# Side-chain replacements in a minibinder against a plant X8 domain

The target is an X8 domain-containing protein from the Pentapetalae, a group of flowering plants, and the sequence used may be only one domain of it. The site is a surface of strands and loops, with a helix alongside.

Target sequence: MMTKSIGSMLIFLFLYLNAGGHLKFANGTATWCVAKFSASEIELNANIEYACKMLGDCKIIEAGGSCFYPNTPLNHASVVMNQYYAKNGRNDWDCYFSGSALIVITDPSYGNCKYA

Starting binder, 94 residues: MSRYLNNEDKEYDLDEIREAIQEALQEGELKTMEELIEFLDSALGVPEEDVEAVLTFLSIPMGLDIEKVEDEDGDVVYNLTFTDEDGDYEYTLR

This is the structural model for those sequences.
């Protein structure tokens, strides 16, 4: 009944690759870029402005967005700094932000707020 | 799942850490950030190199808000706000 042909293996691999486009990168643990709790409000607001400009869209952290609450510079900065990091390929330098960010291996998503 | 932080060779229960910090603050045991860092290490097994990540994740809506400010003398202080069903509880660490 079940076939173990090469065709069946390719179909499962194809589905895995297509379904996994947002699951994992090859040979690595998924990473995120978050703002440090110790960053100043001035740094956080500057990072938000920069990231939002580069992304062209920051509706996710504006009123009505899924990541608006809690309405703090720290929360908003973390979300869009990670969005920028993810968009640019998750390179270490994409998470520099003048030393105000850290790369983590735990998904920081909460409630309806999904980090890219 | 947002309740745990994995840092390569350790897994931290963030809810347990949050509650322990709040209890120590409520008892008047912590007055400075240095004392908090020492408490995290000695009582909770969070070494100093992991403190930034732990406190950062506690601030990503785990009911703890940490605000770094300057007082009237220009010294850095940290205002911690714990939020639960009954309201906000505020503490200052120097």
């Amino acid at each position: 009944m079940m076939t173990k042909s090469i065709g069946s293996m390719l179909i499962f691999l194809f589905l895995y690759l297509n379904a996994g486009g947002h699951l994992k990168f090859a040979n690595g643990t998924a990473t995120w870029c978050v703002a440090k709790f110790s960053a100043s409000e001035i740094e956080l607001n500057a990072n938000i402005e920069y990231a939002c400009k580069m992304l062209g869209d920051c509706k996710i952290i504006e009123a009505g967005g899924s990541c608006f609450y809690p309405n703090t510079p720290l929360n908003h900065a973390s979300v869009v700094m990670n969005q920028y990091y993810a968009k640019n390929g998750r390179n270490d330098w994409d998470c520099y932000f003048s030393g105000s960010a850290l790369i983590v291996i735990t998904d920081p998503s909460y409630g309806n707020c999904k980090y890219a | 799942m947002s309740r745990y932080l994995n840092n390569e060779d350790k897994e931290y229960d963030l809810d347990e850490i949050r509650e322990a910090i709040q209890e120590a603050l409520q008892e008047g045991e912590l007055k400075t950030m240095e004392e908090l860092i020492e408490f995290l290490d000695s009582a909770l097994g969070v070494p100093e190199e992991d403190v930034e990540a732990v406190l950062t994740f506690l601030s990503i809506p785990m009911g703890l808000d940490i605000e770094k400010v300057e007082d009237e003398d220009g010294d850095v202080v940290y205002n911690l706000t714990f939020t639960d069903e009954d309201g906000d509880y505020e503490y200052t660490l120097r």

All structures here are models, and every statement about binding rests on a prediction, with nothing measured.

At the start, the binder's third helix lies across the site. Its Glu52, Leu55 and Thr56 meet the target loop around Phe37, as do Ile66 and Tyr78 from the binder's sheet. Farther along the helix, Phe57, Ile60 and Pro61 cover a patch that includes target Val34, Val104, Pro108 and Tyr110. The binder's first strand makes a backbone hydrogen bond to target Thr106. Each variant is built on, and compared with, the working design, meaning the best one so far. Replacements are always in the binder.

(1) The first variant is Asn7→Ile/Gln26→Lys/Phe57→Asn/Glu67→Asn. Phe57 rests against target Val104, Thr106 and Pro108, Glu67 lies near the like-charged target Glu41, and the other two make no lasting contact. The calculation disfavors the variant. Asn57 only grazes Val104, and Asn67 has no steady partner. Trading a large nonpolar ring for a short amide probably costs more than any relief of charge repulsion gains, although the replacements are not tested separately.

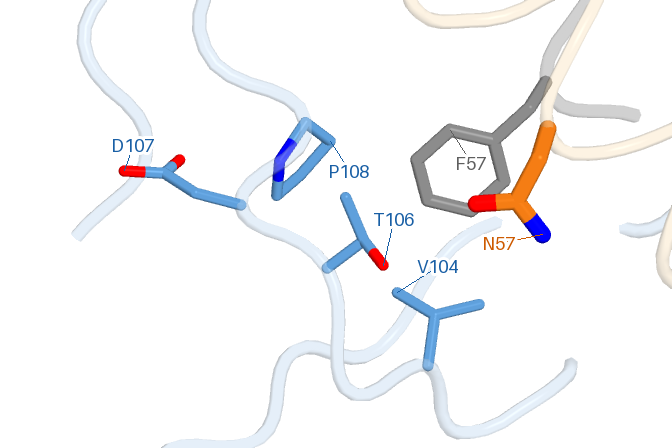
Phe57→Asn beside target Val104, Thr106 and Pro108, with the old side chain gray, the new one orange and target residues blue. These views use one predicted model apiece and draw its polar contacts as dashes; the text follows the consensus of the predictions, so the two can differ.

(2) Ser2→Thr/Phe57→Thr/Ser59→Val/Ile66→Met alters Phe57 again, along with Ile66, which touches target Phe37. Ser59 brushes target Phe37 and Leu74, and Ser2 has no partner. This variant ranks far worse. The model cannot place the binder reliably, so its new contacts are unknown. Threonine may be too short to cover the surface under Phe57, but the other replacements could contribute.

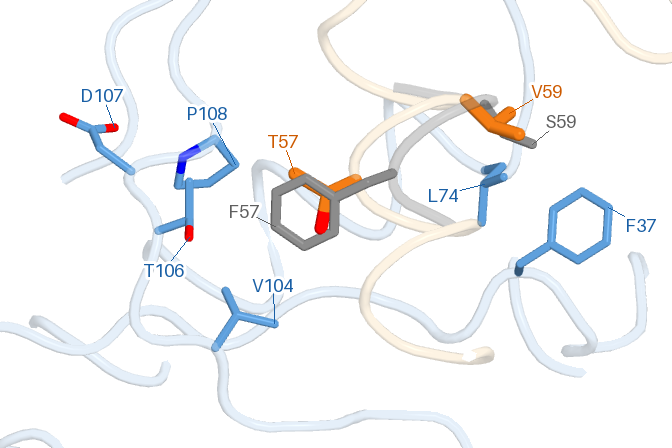
Phe57→Thr/Ser59→Val with target Phe37, Leu74, Val104, Thr106 and Pro108.

(3) In Thr56→Ser/Lys68→Arg, the original threonine hydrogen-bonds to the backbone of target Phe37 and touches Leu102, while the lysine in the third strand just reaches target Ser38. The pair is expected to enhance affinity and becomes the working design. Ser56 keeps the hydrogen bond and contacts Lys36 in place of Leu102. Arg68 lies along Ser38 and Ser40 and bonds to the Ser38 backbone. Its broad guanidinium group plausibly suits this polar loop, though either replacement could account for the gain.

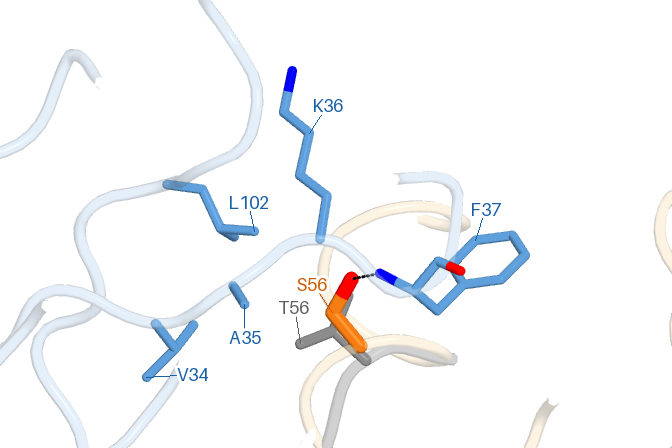
Thr56→Ser near target Lys36, Phe37 and Leu102.

(4) Glu52→Arg/Ile60→Met changes two residues of the third helix. Glu52 lies against target Lys36 and Phe37 and hydrogen-bonds to the Phe37 and Ser38 backbone and to the Ser38 side chain. Ile60 now sits among target Val34, Tyr110 and Tyr115. Predicted affinity falls sharply, and no dependable arrangement of the complex emerges. Arginine cannot accept hydrogen bonds as a carboxylate does, and it would bring positive charge near Lys36. The effect of Met60 cannot be separated from this.

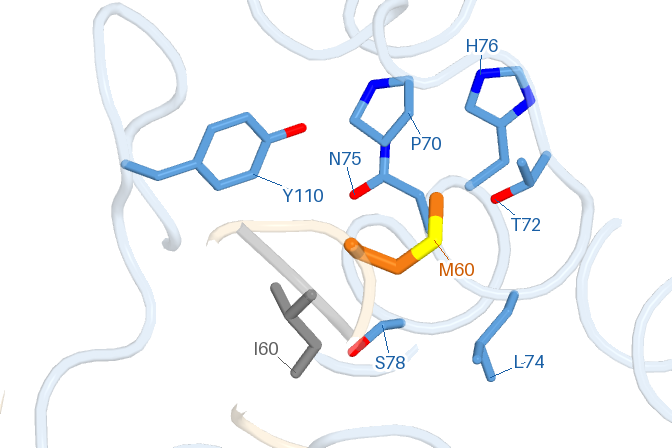
Ile60→Met, with the variant laid onto the earlier design's pose, near target Pro70, Leu74, Ser78 and Tyr110.

(5) Met33→Asn/Glu52→Ser combines a second-helix residue that lightly touches target Phe37 with the glutamate bonded to the Phe37–Ser38 loop. The result ranks much worse. Ser52 makes only glancing contact with Lys36, Phe37 and Leu102, and Asn33 makes no steady contact. Binder Tyr78 gains contact with Ser38. Serine is probably too short to reproduce the glutamate's hydrogen bonds, and losing Met33 may add to the cost.

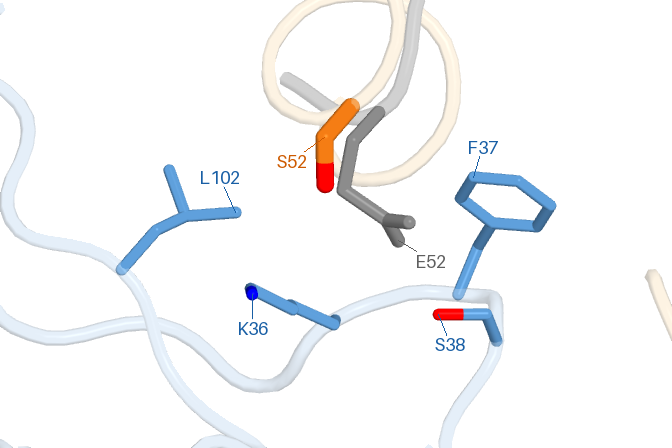
Glu52→Ser facing target Lys36, Phe37, Ser38 and Leu102.

(6) Both residues replaced in Glu52→Tyr/Arg68→Thr hydrogen-bond to target Ser38, and Arg68 also touches Ser40. The calculation strongly disfavors the combination and leaves the binder's position uncertain. A bulky phenol and a short threonine would likely fail to restore the polar contacts with this loop.

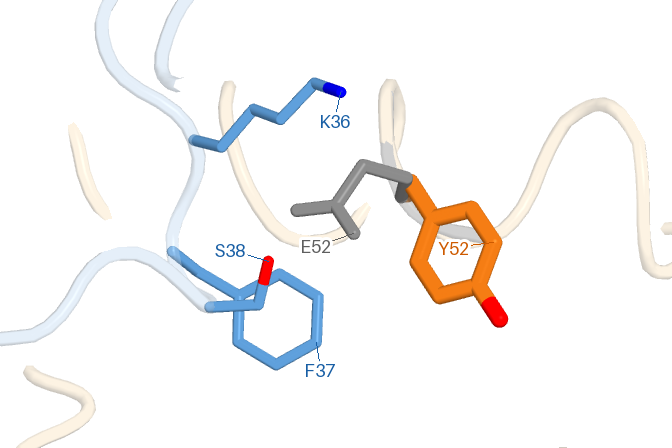
Glu52→Tyr, with the variant laid onto the earlier design's pose, beside target Lys36, Phe37 and Ser38.

(7) Tyr4→Asn/Ile60→Asp replaces a first-strand residue that skims target Thr106 and the isoleucine next to target Val34, Tyr110 and Tyr115. A large reduction in affinity is expected. No trustworthy pose is obtained. Burying a carboxylate among these largely nonpolar side chains would strip it of water with little compensation, which is a likely cause, although Asn4 may also matter.

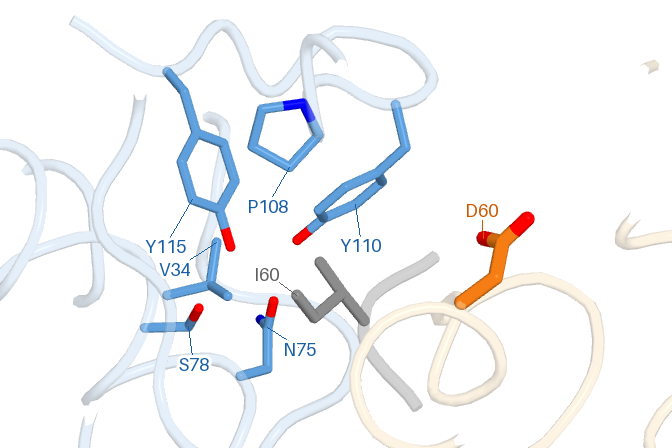
Ile60→Asp among target Val34, Pro108, Tyr110 and Tyr115.

(8) Leu55→Ala is a single replacement at a helix position that lies against target Phe37. It ranks worse. Ala55 still touches the ring, binder Ser56 loses contact with Lys36, and binder Arg3 gains a hydrogen bond to the Ser109 backbone. A methyl group presumably covers less of Phe37 than leucine does, so retaining a contact need not preserve its value.

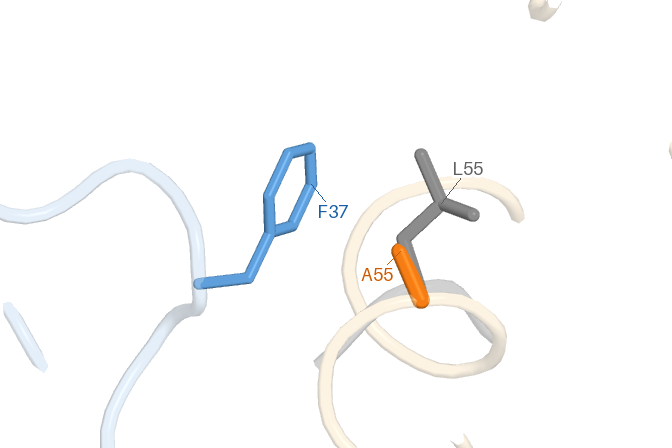
Leu55→Ala next to target Phe37.

(9) Phe57→Met, also made alone, changes the residue over target Val104, Thr106 and Pro108. The calculation favors it, and it is carried forward. Met57 keeps the same partners, while binder Glu52 loses its bond to the Phe37 backbone and Ser56 its contact with Lys36. These contacts do not explain the gain. A flexible nonpolar chain may simply fit the patch more closely than a rigid ring.

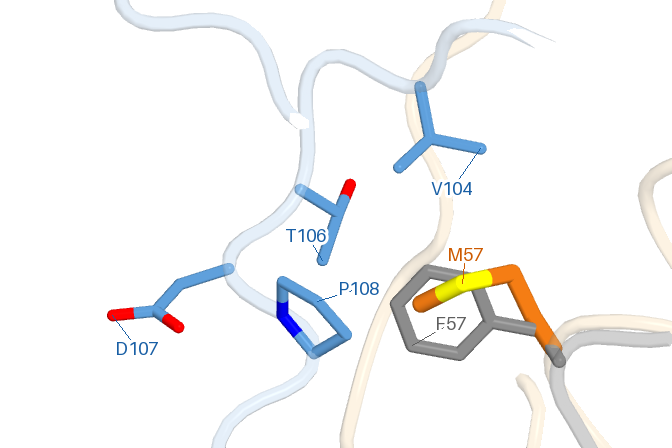
Phe57→Met over target Val104, Thr106 and Pro108.

(10) Glu52→Lys reverses the charge of a residue that touches target Lys36 and Phe37 and hydrogen-bonds to Ser38. On its own, this replacement is expected to reduce affinity greatly. The binder no longer has a reliable placement. Here the effect belongs to position 52, and it probably reflects the loss of a hydrogen-bond acceptor, perhaps compounded by repulsion from Lys36.

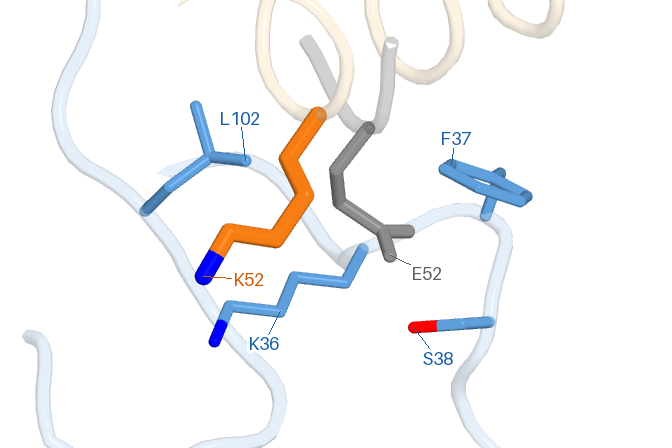
Glu52→Lys near target Lys36, Phe37 and Ser38.

(11) In Val51→Leu/Met57→Gln, the valine is at the fringe of target Phe37 and the methionine covers target Val104, Thr106 and Pro108. The variant ranks far below the working design. Leu51 stays marginal, and Gln57 keeps only Val104. Binder Arg68 loses its Ser38 bond and Ser40 contact, Ile60 moves from Tyr110 to Tyr115, and Glu52 regains its Phe37 bond. Glutamine is about as long as methionine, which suggests that position 57 needs nonpolar character as well as reach, though Leu51 is not excluded as a cause.

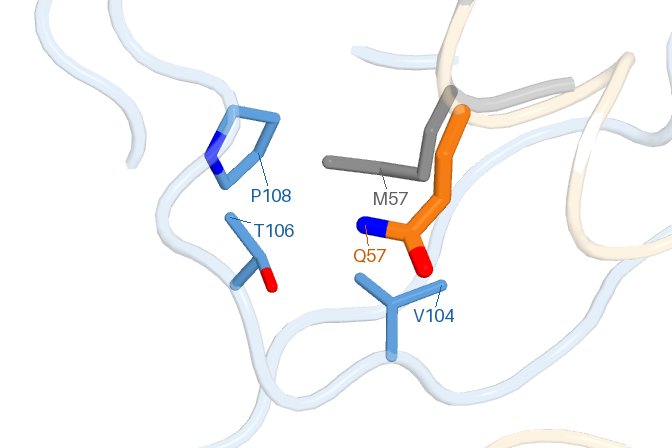
Met57→Gln with target Val104, Thr106 and Pro108.

(12) Tyr4→Asp/Glu8→Arg concerns the binder's first strand and the loop after it. Tyr4 now has a backbone hydrogen bond to target Thr106, and Glu8 faintly contacts target Ile105. This pair is heavily disfavored by the calculation. The binder shifts, neither new residue holds a steady contact, and the Asn6 bond to Thr106 and the Arg68 contact with Ser40 disappear. Aspartate is a poor strand former and may unsettle this edge of the interface, but Arg8 could share responsibility.

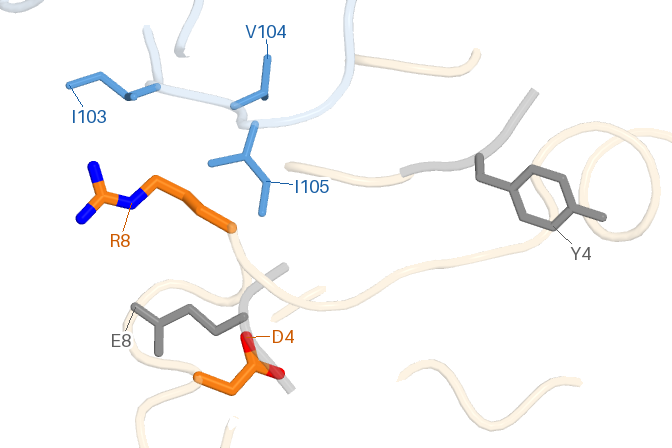
Tyr4→Asp/Glu8→Arg, with the old binder laid onto the new pose, near target Ile103, Val104 and Ile105.

(13) Glu52→Phe/Ser59→Gly replaces the glutamate bonded to target Ser38 and a serine at the margin of target Phe37 and Leu74. Expected affinity drops steeply, and the model settles on no credible complex. The phenylalanine side chain cannot supply the lost hydrogen bond, and glycine may additionally loosen the helix.

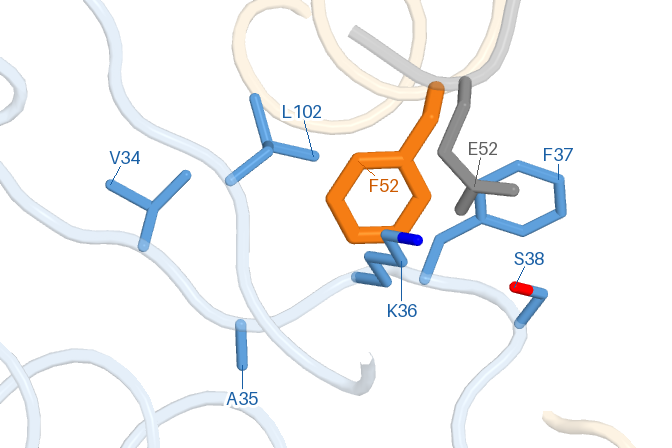
Glu52→Phe, with the variant laid onto the earlier design's pose, beside target Lys36, Phe37 and Ser38.

(14) Ala53→Gly/Leu55→Met involves an alanine in slight contact with target Leu102 and the leucine against target Phe37. The ranking is essentially unchanged, and the working design stays as it is. Both new residues keep the old partners. Binder Met62 gains Tyr110 and Glu52 regains its Phe37 bond, while Asn6 loses its hold on Ile105 and Thr106. Methionine probably supplies the nonpolar bulk that Ala55 lacks, although opposing effects could be cancelling.

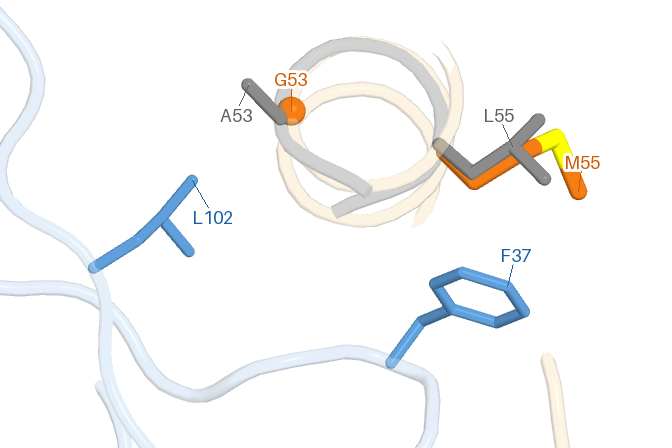
Ala53→Gly/Leu55→Met with target Phe37 and Leu102.

(15) Tyr4→Ile/Pro61→Gln changes the strand residue with a backbone bond to target Thr106 and a helix proline lying against target Pro70 and Tyr110. The variant ranks better and becomes the working design. Ile4 touches Val104 and pairs backbone to backbone with Ile105. Gln61 contacts Pro108 and hydrogen-bonds to the Asp107 and Ser109 backbone. Binder Arg3 meets Ile105 and takes over the Thr106 bond from Asn6, while Ile60 exchanges Tyr110 for Tyr115. Isoleucine suits a strand, and glutamine offers the loop an amide that proline lacks, so either or both may help.

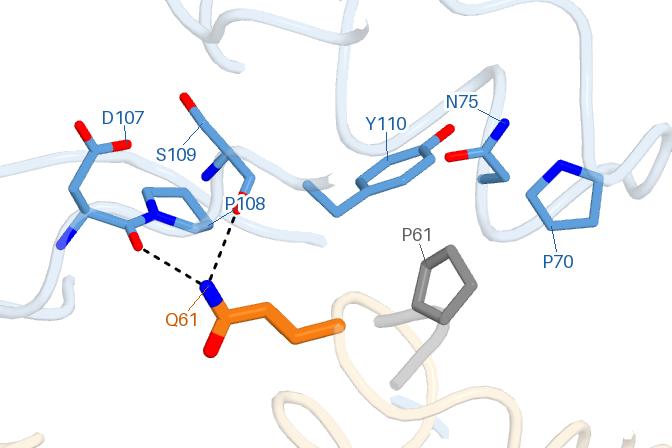
Pro61→Gln among target Pro70, Asp107, Pro108, Ser109 and Tyr110.

(16) In Asn6→Val/Ser56→Glu, the asparagine rests on target Ile105 and the serine hydrogen-bonds to the backbone of target Phe37. The calculation disfavors these replacements by a wide margin. Glu56 nevertheless keeps that bond and adds contacts with Lys36, Phe37 and Leu102. Val6 only brushes Ile105, and the strand rearranges, with Leu5 taking over the contacts of Arg3 and Ile4 moving from Val104 to Thr106. A partly buried charge close to Glu52 or the altered strand could explain the loss. Additional contacts do not guarantee a better prediction.

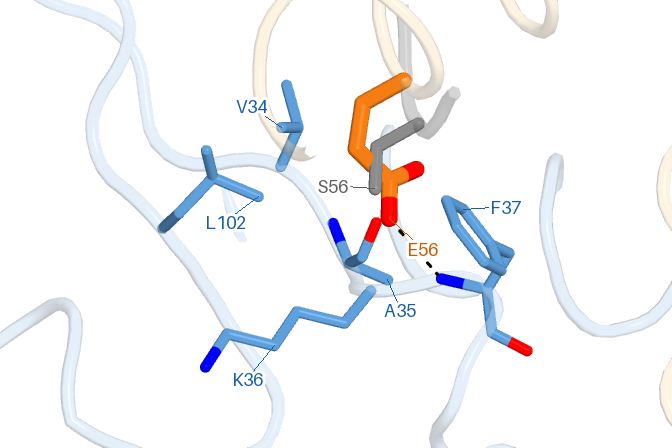
Ser56→Glu near target Lys36, Phe37 and Leu102.

(17) Asn6→Arg/Glu8→Gly/Ser59→Ala/Val69→Lys includes the asparagine against target Ile105 and the serine bordering target Phe37 and Leu74. Glu8 and Val69 have no steady partners. The set is expected to enhance affinity and is retained. Arg6 lies along Ile105 and takes over the backbone bond to Thr106 from Arg3, which also leaves Ile105, and Ile4 loses Val104. Ala59 just touches Leu74, while Gly8 and Lys69 stay clear of the target. Arginine's long aliphatic stem may suit Ile105 and alanine may steady the helix, but no single replacement can be credited.

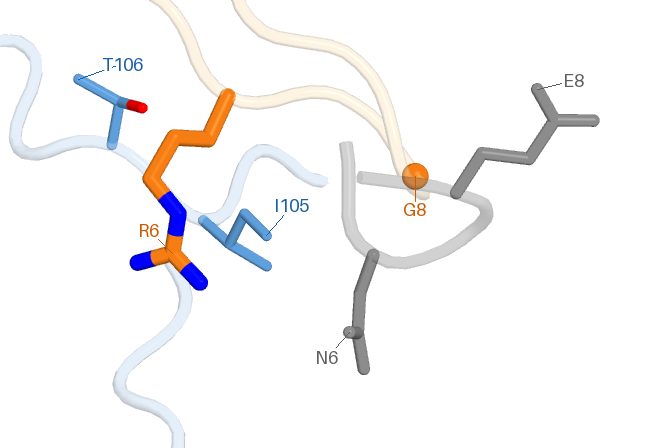
Asn6→Arg/Glu8→Gly, with the old binder laid onto the new pose, beside target Ile105 and Thr106.

The best design overall is variant 17, which also carries the replacements of variants 3, 9 and 15. It ranks far better than the starting binder, and its interface is predicted with confidence.

Final sequence: MSRILRNGDKEYDLDEIREAIQEALQEGELKTMEELIEFLDSALGVPEEDVEAVLSMLAIQMGLDIERKEDEDGDVVYNLTFTDEDGDYEYTLR

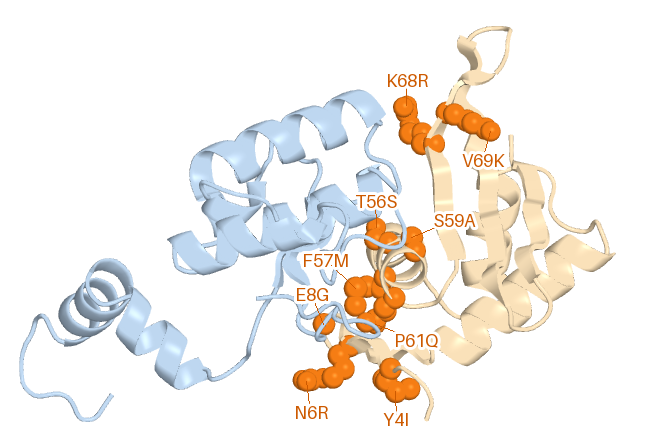
The final complex, with the target pale blue, the binder pale orange and side chains that differ from the start shown as orange spheres.

Against this target, the predictions favor a binder whose helix joins a polar anchor to nonpolar packing. The anchor is binder Glu52, hydrogen-bonded to the target's Phe37–Ser38 loop. Every variant that replaces it ranks far worse, although only lysine is tested alone. Target Phe37 is surrounded by binder Leu55, Ile66 and Tyr78, and position 55 is best kept large and nonpolar, as leucine or methionine. Over target Val104, Thr106 and Pro108, position 57 does best with methionine, ahead of phenylalanine. Ile60 supplies nonpolar contact with target Val34 and Tyr115.

With less certainty, because they enter in combinations, the predictions favor a small hydroxyl side chain at binder position 56, glutamine at 61 to bond with the target's Asp107–Ser109 backbone, and arginine at 68 along target Ser38 and Ser40. They also favor a first strand bearing Ile4 and Arg6 that runs beside target Ile105 and Thr106. The changes they argue against are losing the carboxylate at 52, shortening 55 to alanine and placing a polar residue at 57, and probably also introducing an acidic side chain at 4, 56 or 60.